A binder at this site had to cover exposed aromatic and aliphatic side chains while accommodating the lysines and carboxylates set among them, which are costly to bury without polar partners. The site was a largely helical surface of a DUF3052 domain-containing protein from a Flavobacteriaceae bacterium, and the binder was a 119-residue nanobody. All structures and binding outcomes described here were computed, and none was measured.

Target sequence: MTKRSSTTPLYKKLGITNDSNILVLNSPKSYIDFFSDFPVNVNIHITENRRQFEFIHVFVQTTEELEMFFKIAKKSLNNKGLLWISWPKKTSKIVSELDKFMILKYGLANGLVDTKVVSVDENWSGHKFVVRLCDRG

Starting nanobody: QVKLQESGGGLVQPGESLTLSCAVSVRVSDFKYAGWYRQAPGKQREMVASIFSSGFAIYLDSVKGRFTVSRDNTKNTVKLQMNSLKPEDTAIYYCNAGSGTGSDNEEYWGQGTQVTVSS

Predicted starting complex, target first:
Amino acid sequence: MTKRSSTTPLYKKLGITNDSNILVLNSPKSYIDFFSDFPVNVNIHITENRRQFEFIHVFVQTTEELEMFFKIAKKSLNNKGLLWISWPKKTSKIVSELDKFMILKYGLANGLVDTKVVSVDENWSGHKFVVRLCDRG
Amino acid sequence: QVKLQESGGGLVQPGESLTLSCAVSVRVSDFKYAGWYRQAPGKQREMVASIFSSGFAIYLDSVKGRFTVSRDNTKNTVKLQMNSLKPEDTAIYYCNAGSGTGSDNEEYWGQGTQVTVSS
């Protein structure tokens, strides 16, 4: 039996919707370049500016970057928003001490609840977090 | 077979300190991470502190600055120094360690040690 990879577009896996404003921090390349298909009328912000976002995607390679960009992302995250944290896969050329357990435990320790992990591309994994309901969100 | 055994729990007054110790039956350096969880009556288990093989430590926000997790690779122990204890720190504390290998993480737990901070 031959299995095929999922055909679900990456933007659907991540939860990016039409007519939205998203925050993308520290992306290794133009964010659009990760996608073969992308929603219409999406405004991609690459710096925070006091507004709250329903979708934030952060890319990190070191524990220092994780701490720095997580702080920014958490301040900017709407109570109903999605936070994706991406780190390099072990199979990528990017040398990194980060792994999925470190990312998971970091989010949990800082008031978030994890939901799933996806492959963003051949070099990057992503971990989805949402605000914990104990914050009444 | 890997075994984790906690010790050092007890009854203390607010503001006092305790040191929890977790003896590991194999080399503690074989784990990607090790640390401590706690569970108070009627609450879900929560991570208190974890330390990774790199030395990076992660703490629950409410214990930052009061608790310190460490590993002693020579003695094969994981320790939690708990200072300035508060009644809300009352819980069963569990030692936890994981190998982080493959697609399945082999994760191990101790049986727990009670910490009670009088109110």

Numbering is sequential along each chain and follows no antibody scheme. In the starting model, CDR2 residues Phe52, Phe56 and Ile58 together covered target Thr63, Glu67, Phe101, Met102, Lys105 and Tyr106. In CDR1, Lys32 formed a salt bridge with target Asp99, and Tyr33 lay against target Phe101 and Lys105. Framework Tyr37 hydrogen-bonded to that lysine, framework Met47 met both it and target Ala109, and CDR3 Asn105 rested on target Phe101. Each mutant was made from, and compared with, the best design so far, termed the parent.

The model suggested that F56G/G100S left affinity far lower than before. In the parent, binder Phe56 had rested against target Thr63, Glu67, Met102 and Tyr106, while binder Gly100 only grazed target Phe101. The mutant could not be placed reliably. Loss of the aromatic ring was a plausible cause, although the two edits were not separated.

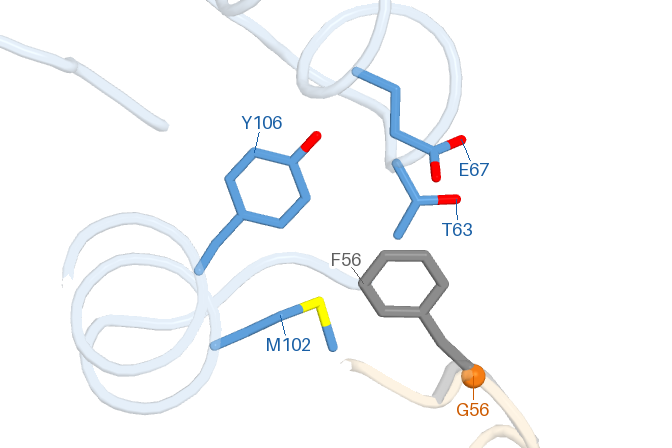
F56G laid onto the parent's pose, with the old side chain in gray, the new residue in orange and target Thr63, Glu67, Met102 and Tyr106 in blue. These views use one predicted model apiece and draw its polar contacts as dashes; the discussion ignores those that don't recur across predictions.

The predicted interaction between the target and the G100Y/S103G mutant was essentially unaffected. Binder Tyr100 hydrogen-bonded to target Asp99 and lay against it and Phe101, while binder Gly103, like the serine before it, only brushed target Lys100. Binder Asp61 gained a backbone hydrogen bond with target Ala109, but binder Phe56 lost contact with target Met102, so gains and losses may have cancelled.

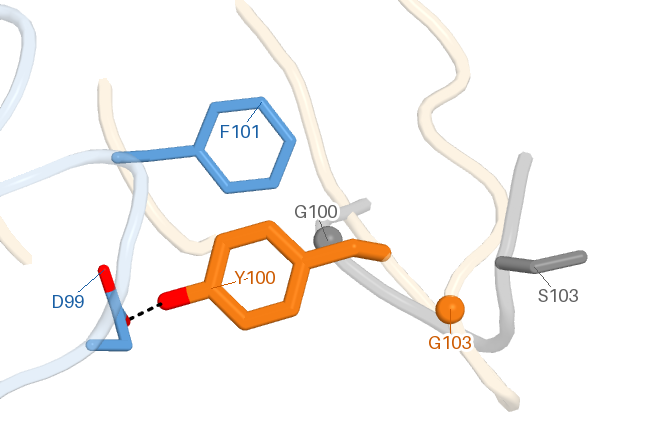
G100Y/S103G, shown with target Asp99 and Phe101.

Following F56Y/N105I, the nanobody was predicted to bind far more weakly. The edits added a hydroxyl to binder Phe56, which had lain between target Thr63, Glu67, Met102 and Tyr106, and replaced the polar binder Asn105 on target Phe101 with a branched hydrocarbon. No dependable binding geometry emerged, leaving it unclear which change was poorly tolerated.

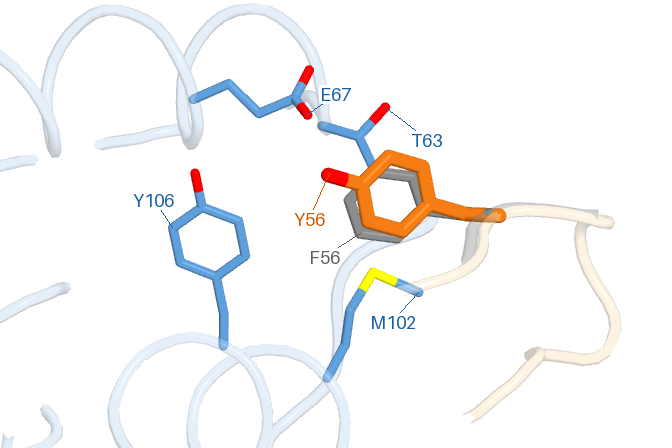
F56Y laid onto the parent's pose beside target Thr63, Glu67, Met102 and Tyr106.

For S54T/S103V, the computed verdict was that the edits were inconsequential. Binder Ser54 had only skimmed target Glu97 and Met102, and threonine skimmed just the methionine. Binder Val103 made no persistent contact, and binder Phe56 again lost contact with target Met102. Both edited positions appeared peripheral.

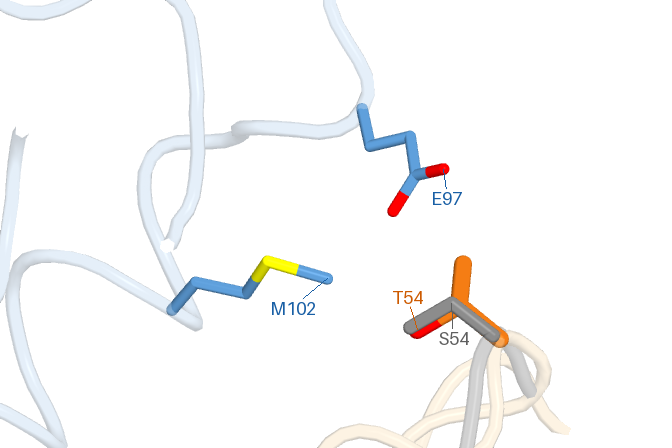
S54T, shown with target Glu97 and Met102.

Applied to the same parent, Y59D/G100N was predicted to be neutral for binding. Binder position 59 remained at the margin of target Ala109, and binder Asn100 gave up the glycine's faint contact with target Phe101. The backbone hydrogen bond between binder Asp61 and target Ala109 reappeared without evident benefit.

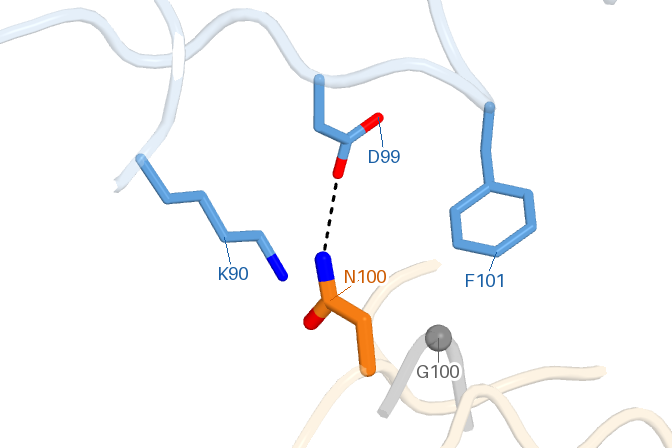
G100N, shown with target Lys90, Asp99 and Phe101.

The Y33F/G98L mutant, modelled in complex with the target, was seemingly no different as a binder. Binder Phe33 retained the tyrosine's contacts with target Phe101 and Lys105, suggesting that the ring sufficed for them. Binder Leu98 reached target Phe101 where glycine had made no lasting contact, and binder Asp61 again bonded to the backbone of target Ala109. The starting design remained the parent.

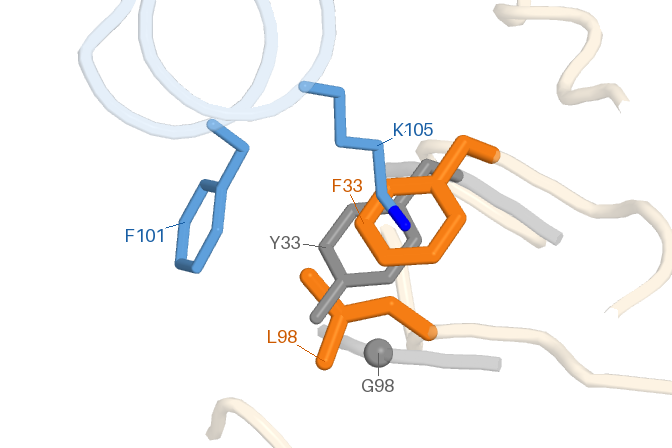
Y33F/G98L, shown with target Phe101 and Lys105.

The model suggested that Y33F/S103Y left affinity higher than before, and this mutant became the parent. Binder Phe33 still lay against target Phe101 and Lys105, and binder Glu107 now also met Phe101. Binder Tyr103 had no persistent partner, whereas serine had brushed target Lys100. Because Y33F had also appeared in a neutral mutant, an indirect effect of S103Y on CDR3 was possible, but the contacts did not settle the source of the gain.

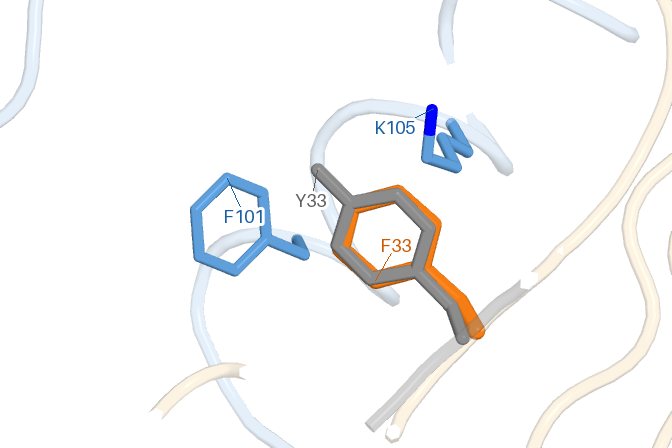
Y33F, shown with target Phe101 and Lys105.

The predicted interaction with the target benefited from F56W/N105D, and both edits were carried forward. Binder Trp56 kept the contacts with target Thr63, Glu67, Met102 and Tyr106, extended to Leu66 and hydrogen-bonded to Glu67. An indole offers a broad face and an NH donor, which plausibly suited a nonpolar patch bordered by a carboxylate. Binder Asp105 only grazed target Lys100 and Phe101, where asparagine had rested on the ring, though its charge may have complemented the lysine.

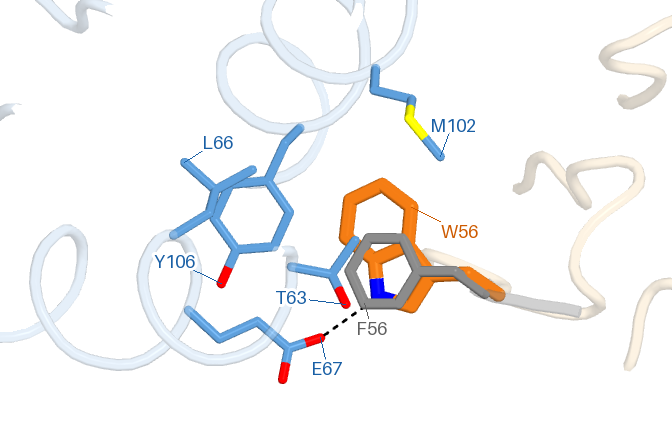
F56W, shown with target Thr63, Leu66, Glu67, Met102 and Tyr106.

Following F52W/G100A, the nanobody was predicted to bind more strongly, and this mutant became the parent. Binder Trp52 preserved the packing against target Phe101, Met102 and Lys105 and added a hydrogen bond to Asp99. Binder Ala100 settled against target Asp99 and Phe101, whereas glycine had merely skimmed target Lys90. Together these changes apparently outweighed the loss of the salt bridge from binder Lys32 to target Asp99.

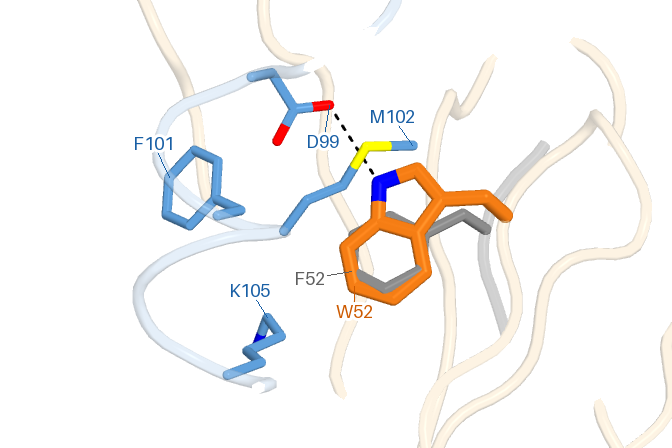
F52W, shown with target Asp99, Phe101, Met102 and Lys105.

For F33Y/A100P, the computed verdict was strongly detrimental. Binder Tyr33 met target Phe101 and Lys105 just as phenylalanine had, but binder Pro100 lost the alanine's hold on target Asp99 and Phe101. Proline restricts the backbone and may have distorted CDR3, although a penalty from the restored hydroxyl could not be excluded.

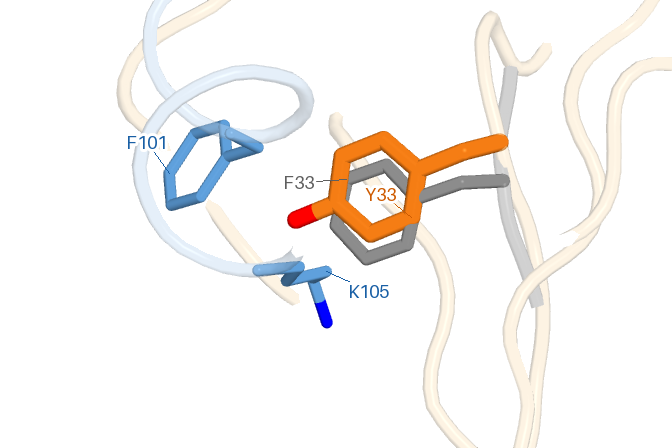
F33Y, shown with target Phe101 and Lys105.

Applied to this parent, W56F/E107N was predicted to be detrimental to binding. Binder Phe56 lacked the indole's contact with target Leu66 and its hydrogen bond to Glu67. Binder Asn107 lost both the packing on target Phe101 and the salt bridge to target Lys105 that glutamate made in the parent. Hydrogen bonds from binder Trp52 and Asn96 to target Asp99 and Lys105, respectively, also disappeared, as did the contact of binder Met47 with target Ala109. New interactions of binder Lys32, Ser54 and Asp61 with target Asp99, Glu97 and Asn110 evidently did not compensate.

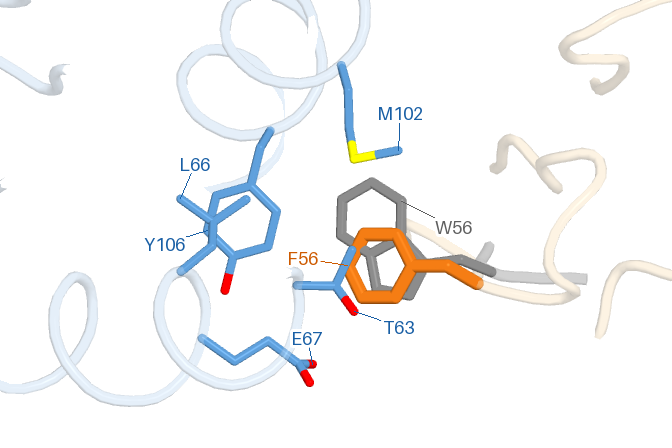
W56F, shown with target Thr63, Leu66, Glu67, Met102 and Tyr106.

The F31L/G102S mutant, as modelled, seemed to bind about as well as the parent. Neither phenylalanine nor leucine at binder position 31 engaged the target consistently, and binder Ser102 lost only a glancing contact with target Lys90. Little of the interface appeared to depend on either residue.

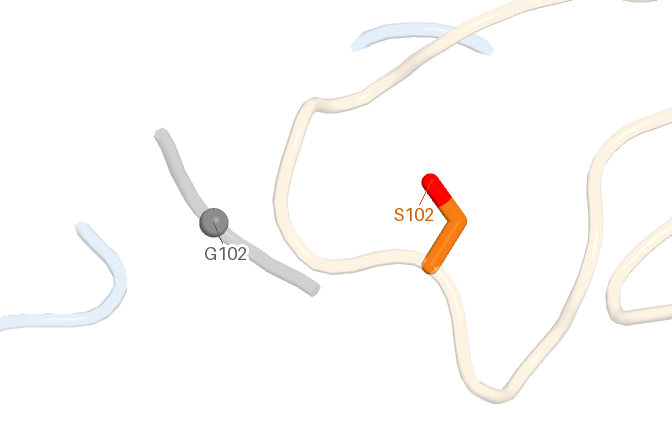
G102S, with the parent laid onto the mutant's pose and no target residue near enough to be drawn.

The model suggested that S99E/G102W left affinity lower than before. Binder Glu99, like serine, only grazed target Phe101, while binder Trp102 made new packing contacts with target Lys90 and Thr91. However, binder Glu107 lost its salt bridge to target Lys105, suggesting that added contact at the rim was a poor exchange for a central charge pair.

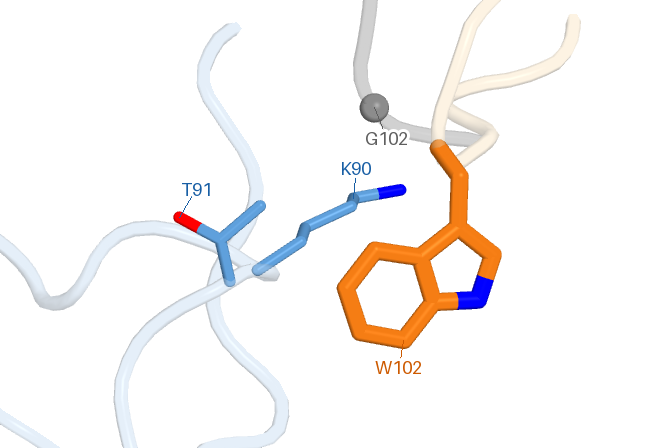
G102W, shown with target Lys90 and Thr91.

The predicted interaction between the target and the W56M/I58V mutant suffered severely. Binder Met56 retained target Thr63 and Tyr106 but lost Leu66, Met102 and the hydrogen bond to Glu67. Binder Val58 kept target Tyr106 and exchanged Lys105 for Ala109, and binder Trp52 no longer bonded to target Asp99. The two smaller side chains probably left the helical surface inadequately covered.

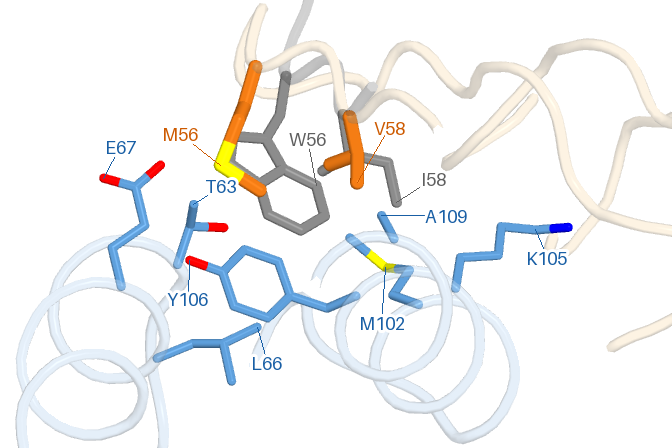
W56M/I58V, shown with target Thr63, Leu66, Glu67, Met102, Lys105, Tyr106 and Ala109.

Following F33H/D105N, the nanobody was expected to bind far more weakly. Binder His33 kept the contacts with target Phe101 and Lys105 and added a hydrogen bond to the lysine. In this parent, binder Asp105 had lain against target Lys100 and Phe101 and formed a salt bridge with Lys100, whereas asparagine only brushed Phe101. The bond from binder Trp52 to target Asp99 was also lost. Both the missing charge and a more polar ring at binder position 33 may have contributed.

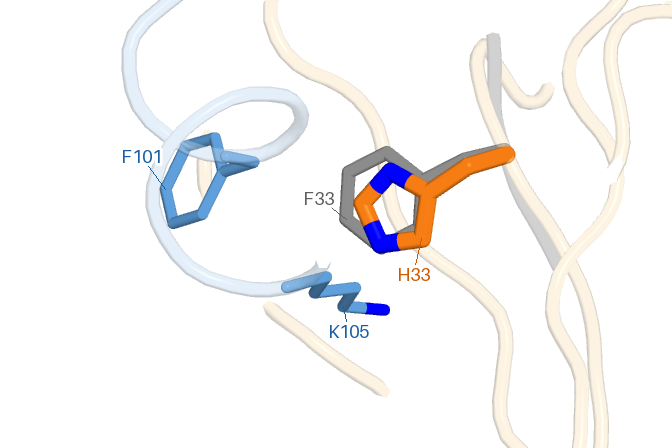
F33H, shown with target Phe101 and Lys105.

For S99T/D105S, the computed verdict was detrimental. Binder Thr99 lost only a marginal contact with target Phe101. Binder Ser105 still met that ring but no longer paired with target Lys100, and the salt bridge from binder Lys32 to target Asp99 returned without rescuing the mutant. This again pointed to a role for the aspartate's charge, without isolating it.

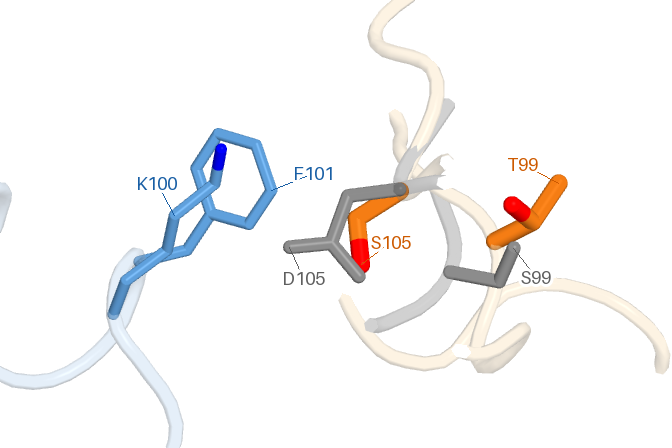
S99T/D105S, shown with target Lys100 and Phe101.

Applied to the parent, G102Y/E107G was predicted to be highly detrimental to binding. Binder Tyr102 found no stable contact, and binder Gly107 lost the glutamate's interactions with target Phe101 and Lys105. Binder Trp52, Asn96 and Asp105 also lost their polar links to target Asp99, Lys105 and Lys100, respectively, while binder Lys32 and Lys64 gained links to target Asp99 and Asn110. Such widespread changes suggested that CDR3 had shifted.

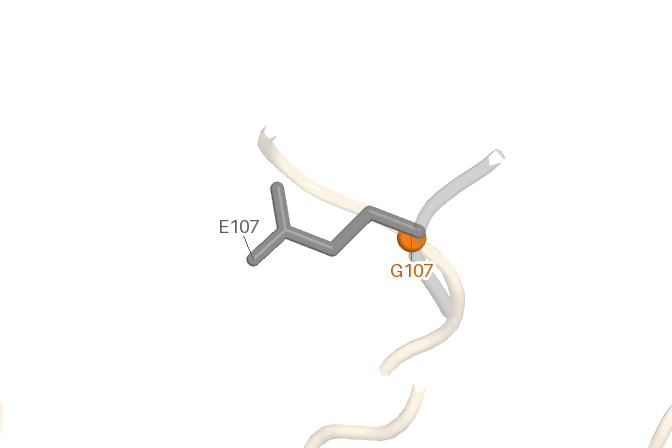
E107G, with the parent laid onto the mutant's pose and no target residue near enough to be drawn.

The best design overall was the parent established by F52W/G100A, which carried Y33F/F52W/F56W/G100A/S103Y/N105D relative to the start. It was predicted to bind far better than the starting nanobody, and its interface was modelled with confidence.

Final nanobody: QVKLQESGGGLVQPGESLTLSCAVSVRVSDFKFAGWYRQAPGKQREMVASIWSSGWAIYLDSVKGRFTVSRDNTKNTVKLQMNSLKPEDTAIYYCNAGSATGYDDEEYWGQGTQVTVSS

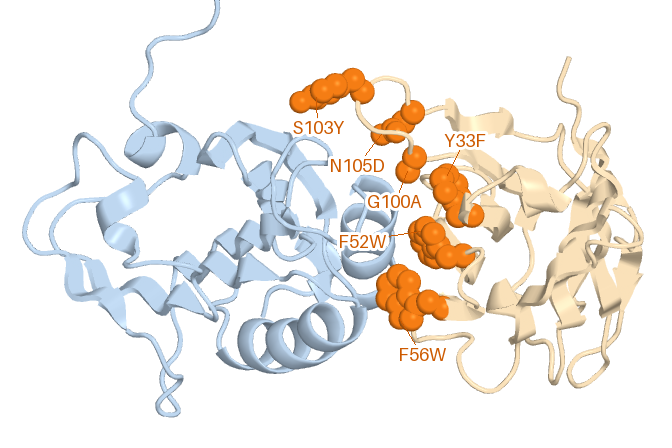
The final complex, with the target in pale blue, the binder in pale orange and the side chains that differ from the start as orange spheres.

Overall, the predictions favored a binder that covered target Phe101, Met102, Lys105 and Tyr106 with nonpolar surface while supplying partners for the nearby charges. Tryptophans at binder positions 52 and 56 did both, hydrogen-bonding to target Asp99 and Glu67. Binder Phe33, Met47, Ile58 and the small Ala100 completed the packing. Acidic side chains were favored at binder positions 105 and 107, opposite target Lys100 and Lys105, respectively, and binder Tyr37 and Asn96 also hydrogen-bonded to the latter lysine. Because edits came in pairs, these individual preferences remained inferences.

The predictions disfavored mutants that shrank binder position 56 or placed tyrosine there, removed either CDR3 carboxylate at positions 105 and 107, or introduced binder His33 or Pro100. Mutants that gained contacts through bulky residues at binder positions 98, 100 or 102 showed no predicted benefit, and restoring the salt bridge of binder Lys32 never made up for losses around target Lys100, Phe101 and Lys105.